# A nanobody against the sodium-specific ATP synthase epsilon chain

The surface covered by this nanobody was made of several beta strands and their adjoining loops, near both ends of the target sequence. The target was the sodium ion specific ATP synthase epsilon chain from Thermosediminibacteraceae, possibly just one domain of it.

Target sequence: MTFRFIMFSPSGSVEHDVTKLILPGLEGDIGVLARHAPEIIALRAGRLKVLGNDFEEYYSVGTGLVKVLPRETTVITEYFKRDGA

Starting nanobody: QVQLQESGGGLEQAGDSLRLSCAASGLTSSKDDMGWFRQAPGKEREFVAYISGSSGGRYYTNSVKGRFTISRDNAKNTVYLQMNSLKPEDTAVYYCARYKDIRKVFEPAGVDYWGQGTQVTVSS

Modelled complex:
Amino acid sequence: MTFRFIMFSPSGSVEHDVTKLILPGLEGDIGVLARHAPEIIALRAGRLKVLGNDFEEYYSVGTGLVKVLPRETTVITEYFKRDGA
Amino acid sequence: QVQLQESGGGLEQAGDSLRLSCAASGLTSSKDDMGWFRQAPGKEREFVAYISGSSGGRYYTNSVKGRFTISRDNAKNTVYLQMNSLKPEDTAVYYCARYKDIRKVFEPAGVDYWGQGTQVTVSS
């Protein structure tokens, strides 16, 4: 099951339909799937992993906040950059 | 070698919509990372939108988010930019791009092939 992932920074935004996120939460890495209960998560600087049916993508992110809803997760961060390979 | 050909530019009124197309030919793949940049007179070429070849993830510069949509049709080897709610500040030459370095999505330096450009002019 997919859900919408949106991420914002001052430089731009990204949109994905994804199956799972692994977020660098302040208290440790947090996995998010579809139908996750509503939650606000504090984001530490670190690596954010995005998974879909046929892909994996990685981002370096700054500190920020994450709003989790059952079908949509929104990240607001100081910066993000797509990691290569 | 890769050739990119933009089309669909024109003169529009503020609030109108326009769809740009970019046909790719040559040594290309449906997995290519593609995007759009624009250049207004006297300004540097700036990032507009990107679509990932592997994931279909889409990136936008903040000023176009919610108004512009990038998409692709792999059967036609074509990338589109749907531009809604046009504003005079969208006036520019729009360039199709293929990326060599996706770590530089927002920068022209990440691009290895450019199209010739198509003019979009929006009057108030």

Numbering runs sequentially along each chain and follows no antibody scheme. In the starting design, binder R58 and Y60 paired their backbones with target E15 and S13. Binder Y59 and F106 met at target F80, while Y50 and I102 reached target R82.

Every structure and binding effect described here was predicted by computation, and none was measured. At each step, a script applied mutations to the baseline, the best design up to that point. Mutations always refer to the binder.

## CDR2 along the target's strands

Step 1 was R58T, in CDR2, where the arginine's backbone hydrogen-bonded to that of target E15. On a quick computational pass, the mutation seemed to hurt binding badly, and the baseline stayed. The variant could not be placed reliably on the target. Threonine keeps the same backbone groups, so its short, branched side chain may have suited the site poorly, but there were no dependable contacts to confirm this.

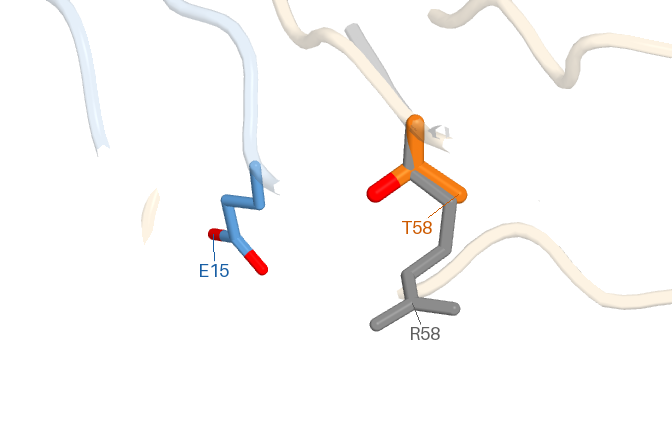
R58T near target E15, with the variant laid onto the earlier design's pose, the old side chain gray, the new one orange and target residues blue. In every panel, a dashed line is a polar contact in that particular model; only those that persist from model to model count as bonds in the text.

Step 2, S52V, replaced a CDR2 serine that hydrogen-bonded to target E57. This binder outperformed the baseline in predicted binding and took its place. V52 packed against target R82, and binder D33 gained a salt bridge to the same arginine, while binder K65 stopped packing on target E15. Arginine offers a hydrocarbon stem as well as a charged tip, and engaging both probably outweighed the lost contacts.

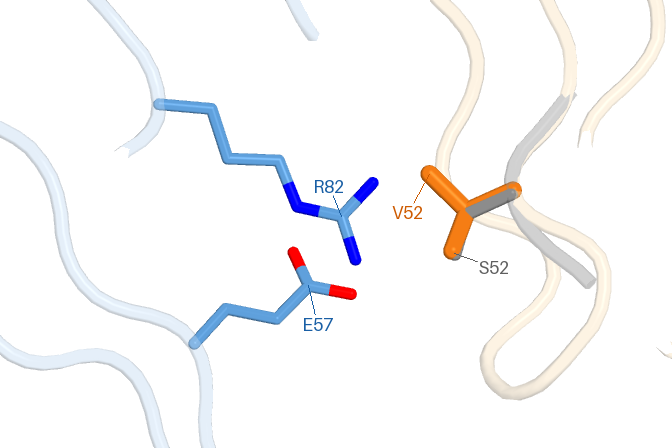
S52V with target E57 and R82.

## The CDR loops by the target's C-terminus and H16

Step 3 combined S29F+R58T+I102K. S29 in CDR1 had no lasting target contact, R58 paired with target E15, and I102 in CDR3 packed on target R82. Against the baseline, the combination likely lost on binding by a wide margin and was dropped. F29 found no stable contact, T58 kept the backbone pairing and added a hydrogen bond to the E15 backbone, and K102 lay against target R82 and G84. Step 1 made R58T the natural suspect, although the contacts did not explain the loss.

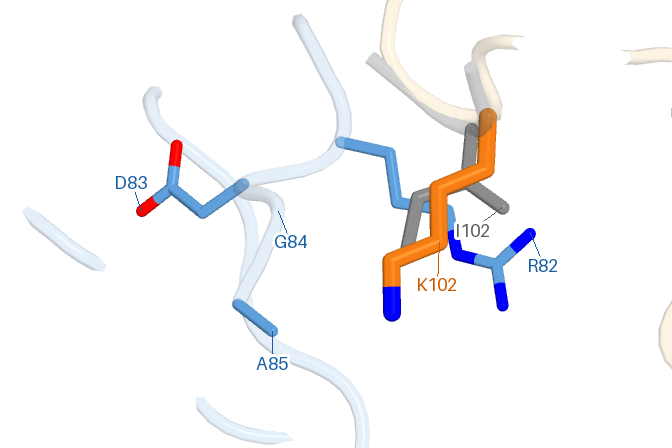
I102K, one of the step 3 mutations, with target R82, D83, G84 and A85.

Step 4 took I102K alone, again replacing the isoleucine on target R82. The variant's predicted binding paralleled the baseline, which was retained. The lysine packed on target R82 and G84, bringing like charges close, and binder S55 lost a hydrogen bond to target H16. Added packing may have offset the repulsion. The result suggested that I102K alone had not caused the loss in step 3.

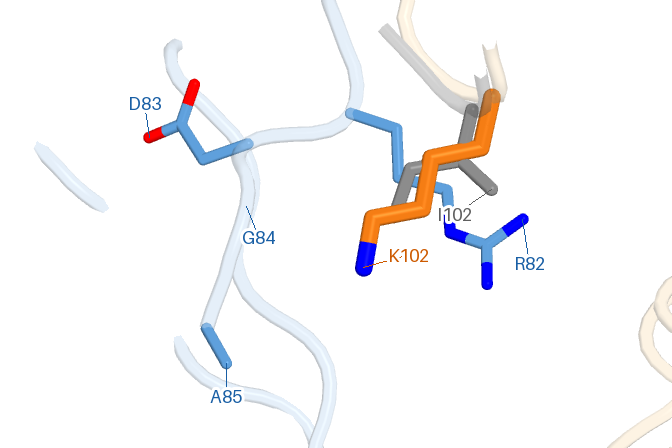
I102K with target R82, D83, G84 and A85.

Step 5 was G57A+I102K+P108R. G57 in CDR2 only grazed target E15 and H16, I102 rested on target R82, and P108 in CDR3 had no persistent contact. Predicted affinity improved, and all three mutations entered the baseline. A57 packed on target H16, though binder S55 again lost its bond there. K102 only brushed target R82, and R108 made no steady contact. The alanine's methyl group offered a plausible explanation, but neither G57A nor P108R was tested alone, so the credit belonged to the set.

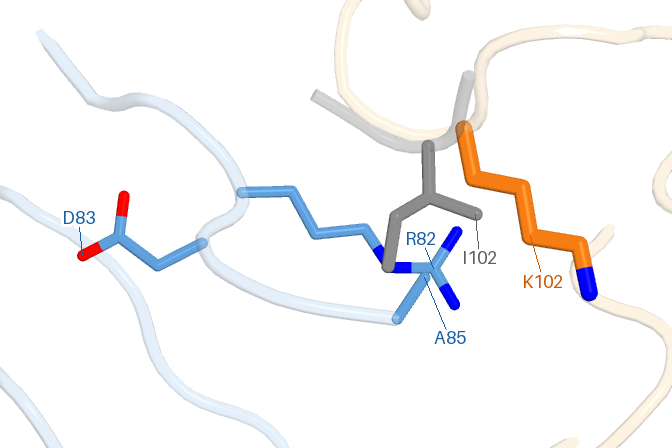
I102K, one of the step 5 mutations, with target R82, D83 and A85.

Step 6, V52Y+S55W+A57V, enlarged three CDR2 residues. V52 had packed on target R82 and A57 on target H16, while S55 touched target F55 and hydrogen-bonded to target E57. For this binder, modelled association was strongly disfavored relative to the baseline, and the set was discarded. No trustworthy docking arrangement emerged. The added bulk may have crowded a close-fitting loop, but no single mutation could be blamed.

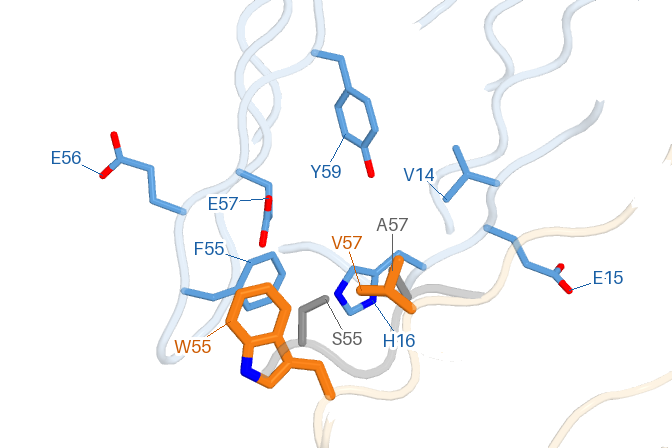
S55W and A57V with target V14, E15, H16, F55, E56, E57 and Y59.

## The aromatic residues around target F80 and R82

Step 7 was F106Y, at a CDR3 phenylalanine that packed on target S11, G12 and F80. The mutation seemed to hurt predicted binding severely and was not kept. Y106 made only glancing contact with those residues and target S13. Tyrosine adds just a hydroxyl, so the site probably lacked either room or a polar partner for it.

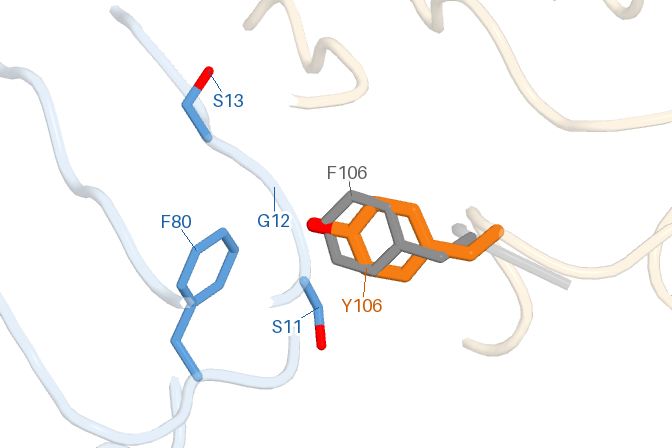
F106Y with target S11, G12, S13 and F80.

Step 8 applied A57I+Y59M+F106E. Besides A57 on target H16 and F106 on the patch just described, it changed binder Y59 in CDR2, which packed on target V14, Y59 and F80 and hydrogen-bonded to that target tyrosine. This binder greatly underperformed the baseline in the predictions and was set aside. Its position on the target was unresolved. Removing both rings from target F80 and bringing a charge to that nonpolar surface could have been responsible, as could the larger residue at 57.

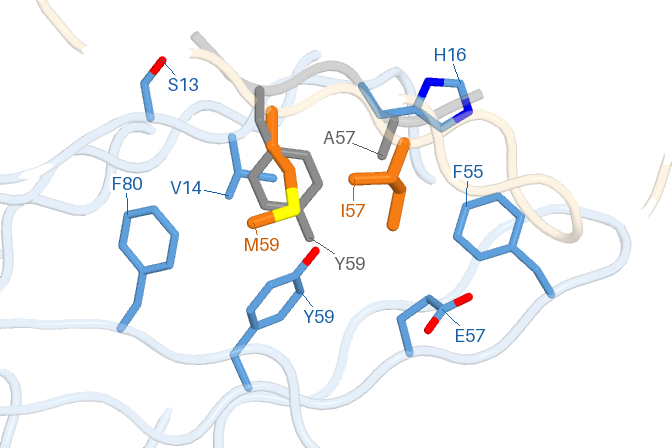
A57I and Y59M with target S13, V14, H16, F55, E57, Y59 and F80.

Step 9, Y50Q, changed the CDR2 tyrosine that hydrogen-bonded to target R82. Against the baseline, it likely tied on binding and was not adopted. The glutamine scarcely reached the arginine, which suggested that this hydrogen bond was dispensable, at least with a fairly long polar residue in place.

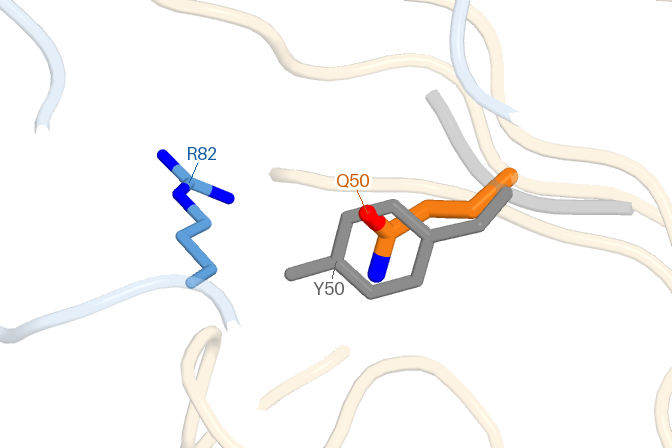
Y50Q with target R82.

Step 10, Y59F, removed the hydroxyl from the binder tyrosine that lay on target V14, Y59 and F80. The variant's computed binding outperformed the baseline, and it became the new one. F59 kept that packing and gave up the hydrogen bond to target Y59. The bond may not have repaid the cost of stripping water from a hydroxyl in such nonpolar surroundings.

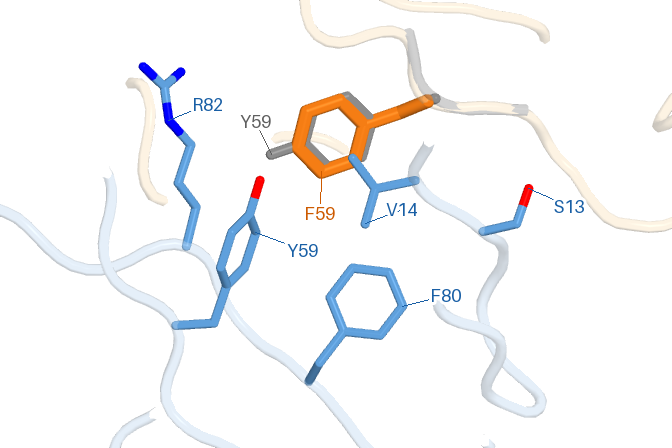
Binder Y59F with target S13, V14, Y59, F80 and R82.

## The side chain beside target E15

Step 11 was R58K. In this baseline, R58 formed a salt bridge to target E15 as well as the backbone pairing, and sat near the like charge of target R4. Predicted affinity was essentially unchanged, so R58 stayed. The lysine kept only the backbone pairing. Losing an attraction and a repulsion together may have cancelled out.

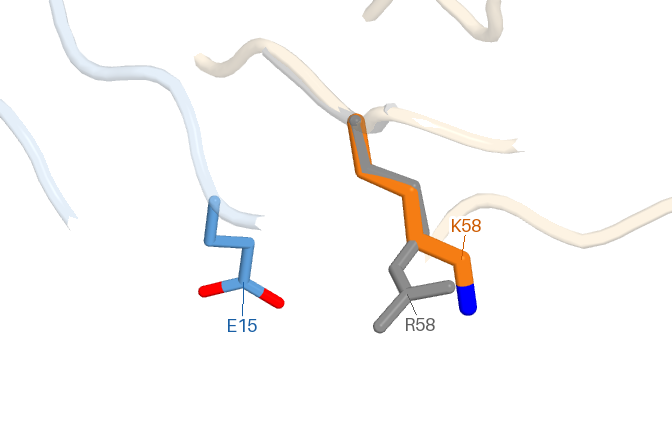
R58K with target E15.

Step 12, R58L, put an uncharged residue in place of the same arginine between target E15 and R4. Modelled association was on par with the baseline, which again stayed. L58 preserved the backbone pairing, binder F59 gained packing on target R82, and binder K65 no longer sat close to target R4. Position 58 apparently needed no charge. Arginine, lysine and leucine are all longer than threonine and unbranched at the beta carbon, which might explain the difference, although threonine was tried on earlier baselines.

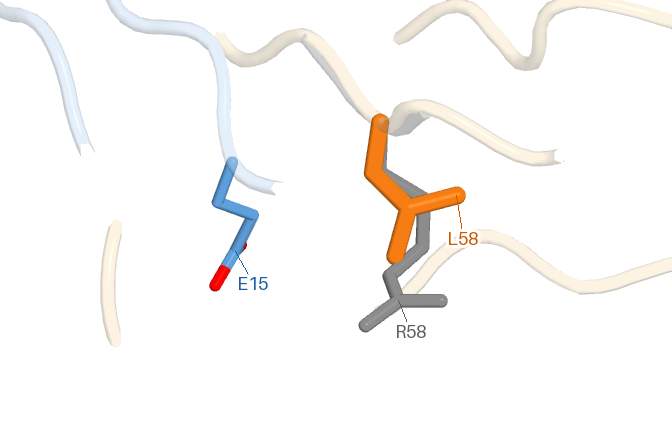
R58L with target E15.

## The residues surrounding target R82

Step 13, V52D, put an acid where valine had packed on target R82. The mutation seemed binding-neutral in the prediction and was not carried forward. D52 formed a salt bridge with R82, but binder D33 lost its own, and the new carboxylate lay near the negative target E57. Binder F59 also gained packing on R82. One salt bridge appeared simply to have replaced another.

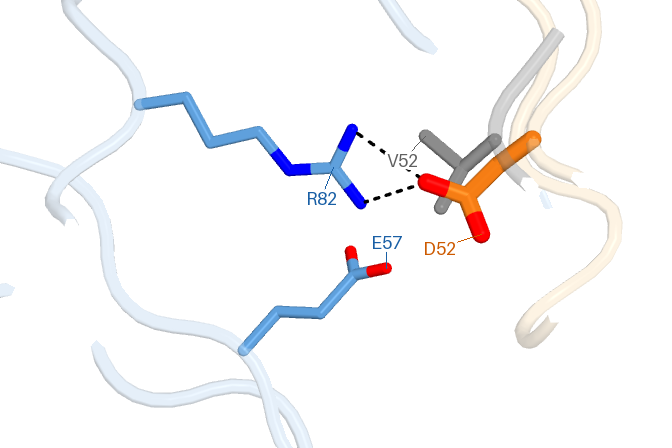
V52D with target E57 and R82.

Step 14 was Y50T, again at the tyrosine bonded to target R82. This binder underperformed the baseline in predicted binding and was dropped. T50 made no lasting target contact, and binder F106 lost its packing on target S11 and G12. New contacts from binder S55 to target E57 and from the binder K102 backbone to target R82 evidently did not compensate. Since glutamine had been tolerated, the likelier problem was that the shorter threonine let neighboring residues shift.

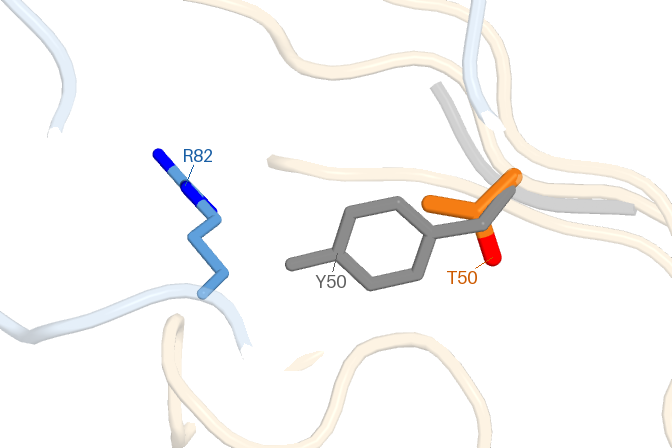
Y50T with target R82.

Step 15 combined S55Q+F59V+K102R. Binder S55 had contacted target F55 and E57, F59 had covered target V14, Y59 and F80, and K102 lay against target R82. The combination likely lost heavily on binding, leaving the baseline in place. Q55 traded the serine's contacts for a backbone hydrogen bond to target H16, and V59 reached only target F80. R102 packed on target R82 and G84, still with like charges close, while binder R58 lost its salt bridge to target E15. Reduced packing at 59 was a plausible cause, but it was not isolated.

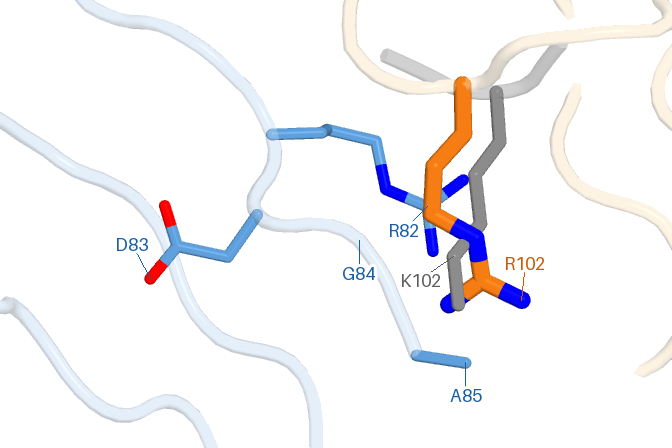
K102R, one of the step 15 mutations, with target R82, D83, G84 and A85.

Step 16, V105D, changed a CDR3 valine that packed on target R82. The variant's computed binding fell far below the baseline, and it was rejected. D105 did form a salt bridge to R82, but binder F106 came away from target S11 and G12, as in step 14. The valine probably helped seat its aromatic neighbor, a role the new charge pair could not fill.

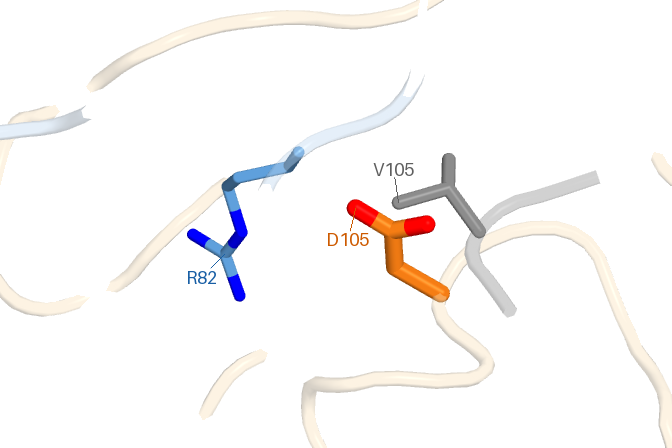
V105D with target R82.

Step 17, D33T, removed the CDR1 carboxylate that formed a salt bridge with target R82. Predicted affinity was sharply reduced, so D33 was kept. T33 had no stable target contact and binder Y50 lost its hydrogen bond to R82, although binder S55 gained packing on target E57. Unlike in step 13, no other acid took over, which probably left the arginine without a charge partner.

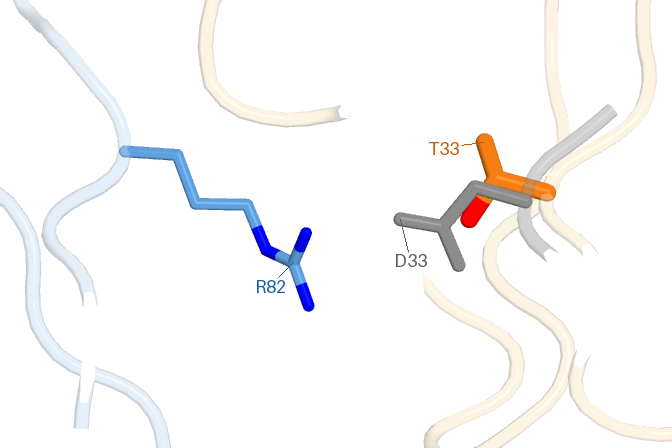
D33T with target R82.

## The resulting interface

The best design was the baseline from step 10, carrying S52V+G57A+Y59F+I102K+P108R. It was predicted to bind far better than the starting nanobody, with a confidently modelled interface.

Final nanobody: QVQLQESGGGLEQAGDSLRLSCAASGLTSSKDDMGWFRQAPGKEREFVAYIVGSSGARFYTNSVKGRFTISRDNAKNTVYLQMNSLKPEDTAVYYCARYKDKRKVFERAGVDYWGQGTQVTVSS

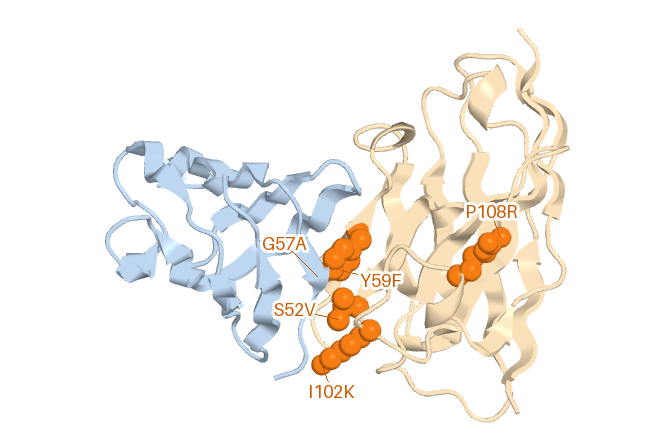
The whole final complex, with the target pale blue, the binder pale orange and side chains that differ from the start as orange spheres.

## What the target wants from a binder

The predictions favored surrounding target R82 with an acid at binder 33 and nonpolar packing from V52 and V105. Aspartate was tolerated at 52 but costly at 105, so an available salt bridge was not reason enough to add a charge. Position 50 accepted tyrosine or glutamine but fared worse with threonine, and 102 accepted isoleucine or lysine.

Around target F80, the predictions favored phenylalanine at both binder 59 and 106, with tyrosine poorer at each. Every variant that loosened position 106 from target S11 and G12 lost predicted binding.

Along the strand, the best model retained backbone pairing from binder 58 and 60 to target E15 and S13, flanked by framework contacts from N62 and K65, which were never mutated. Arginine, lysine or leucine served at 58, while the predictions argued against threonine. They also favored keeping binder 55 and 57 small, as serine and alanine, though that evidence came only from combined mutations.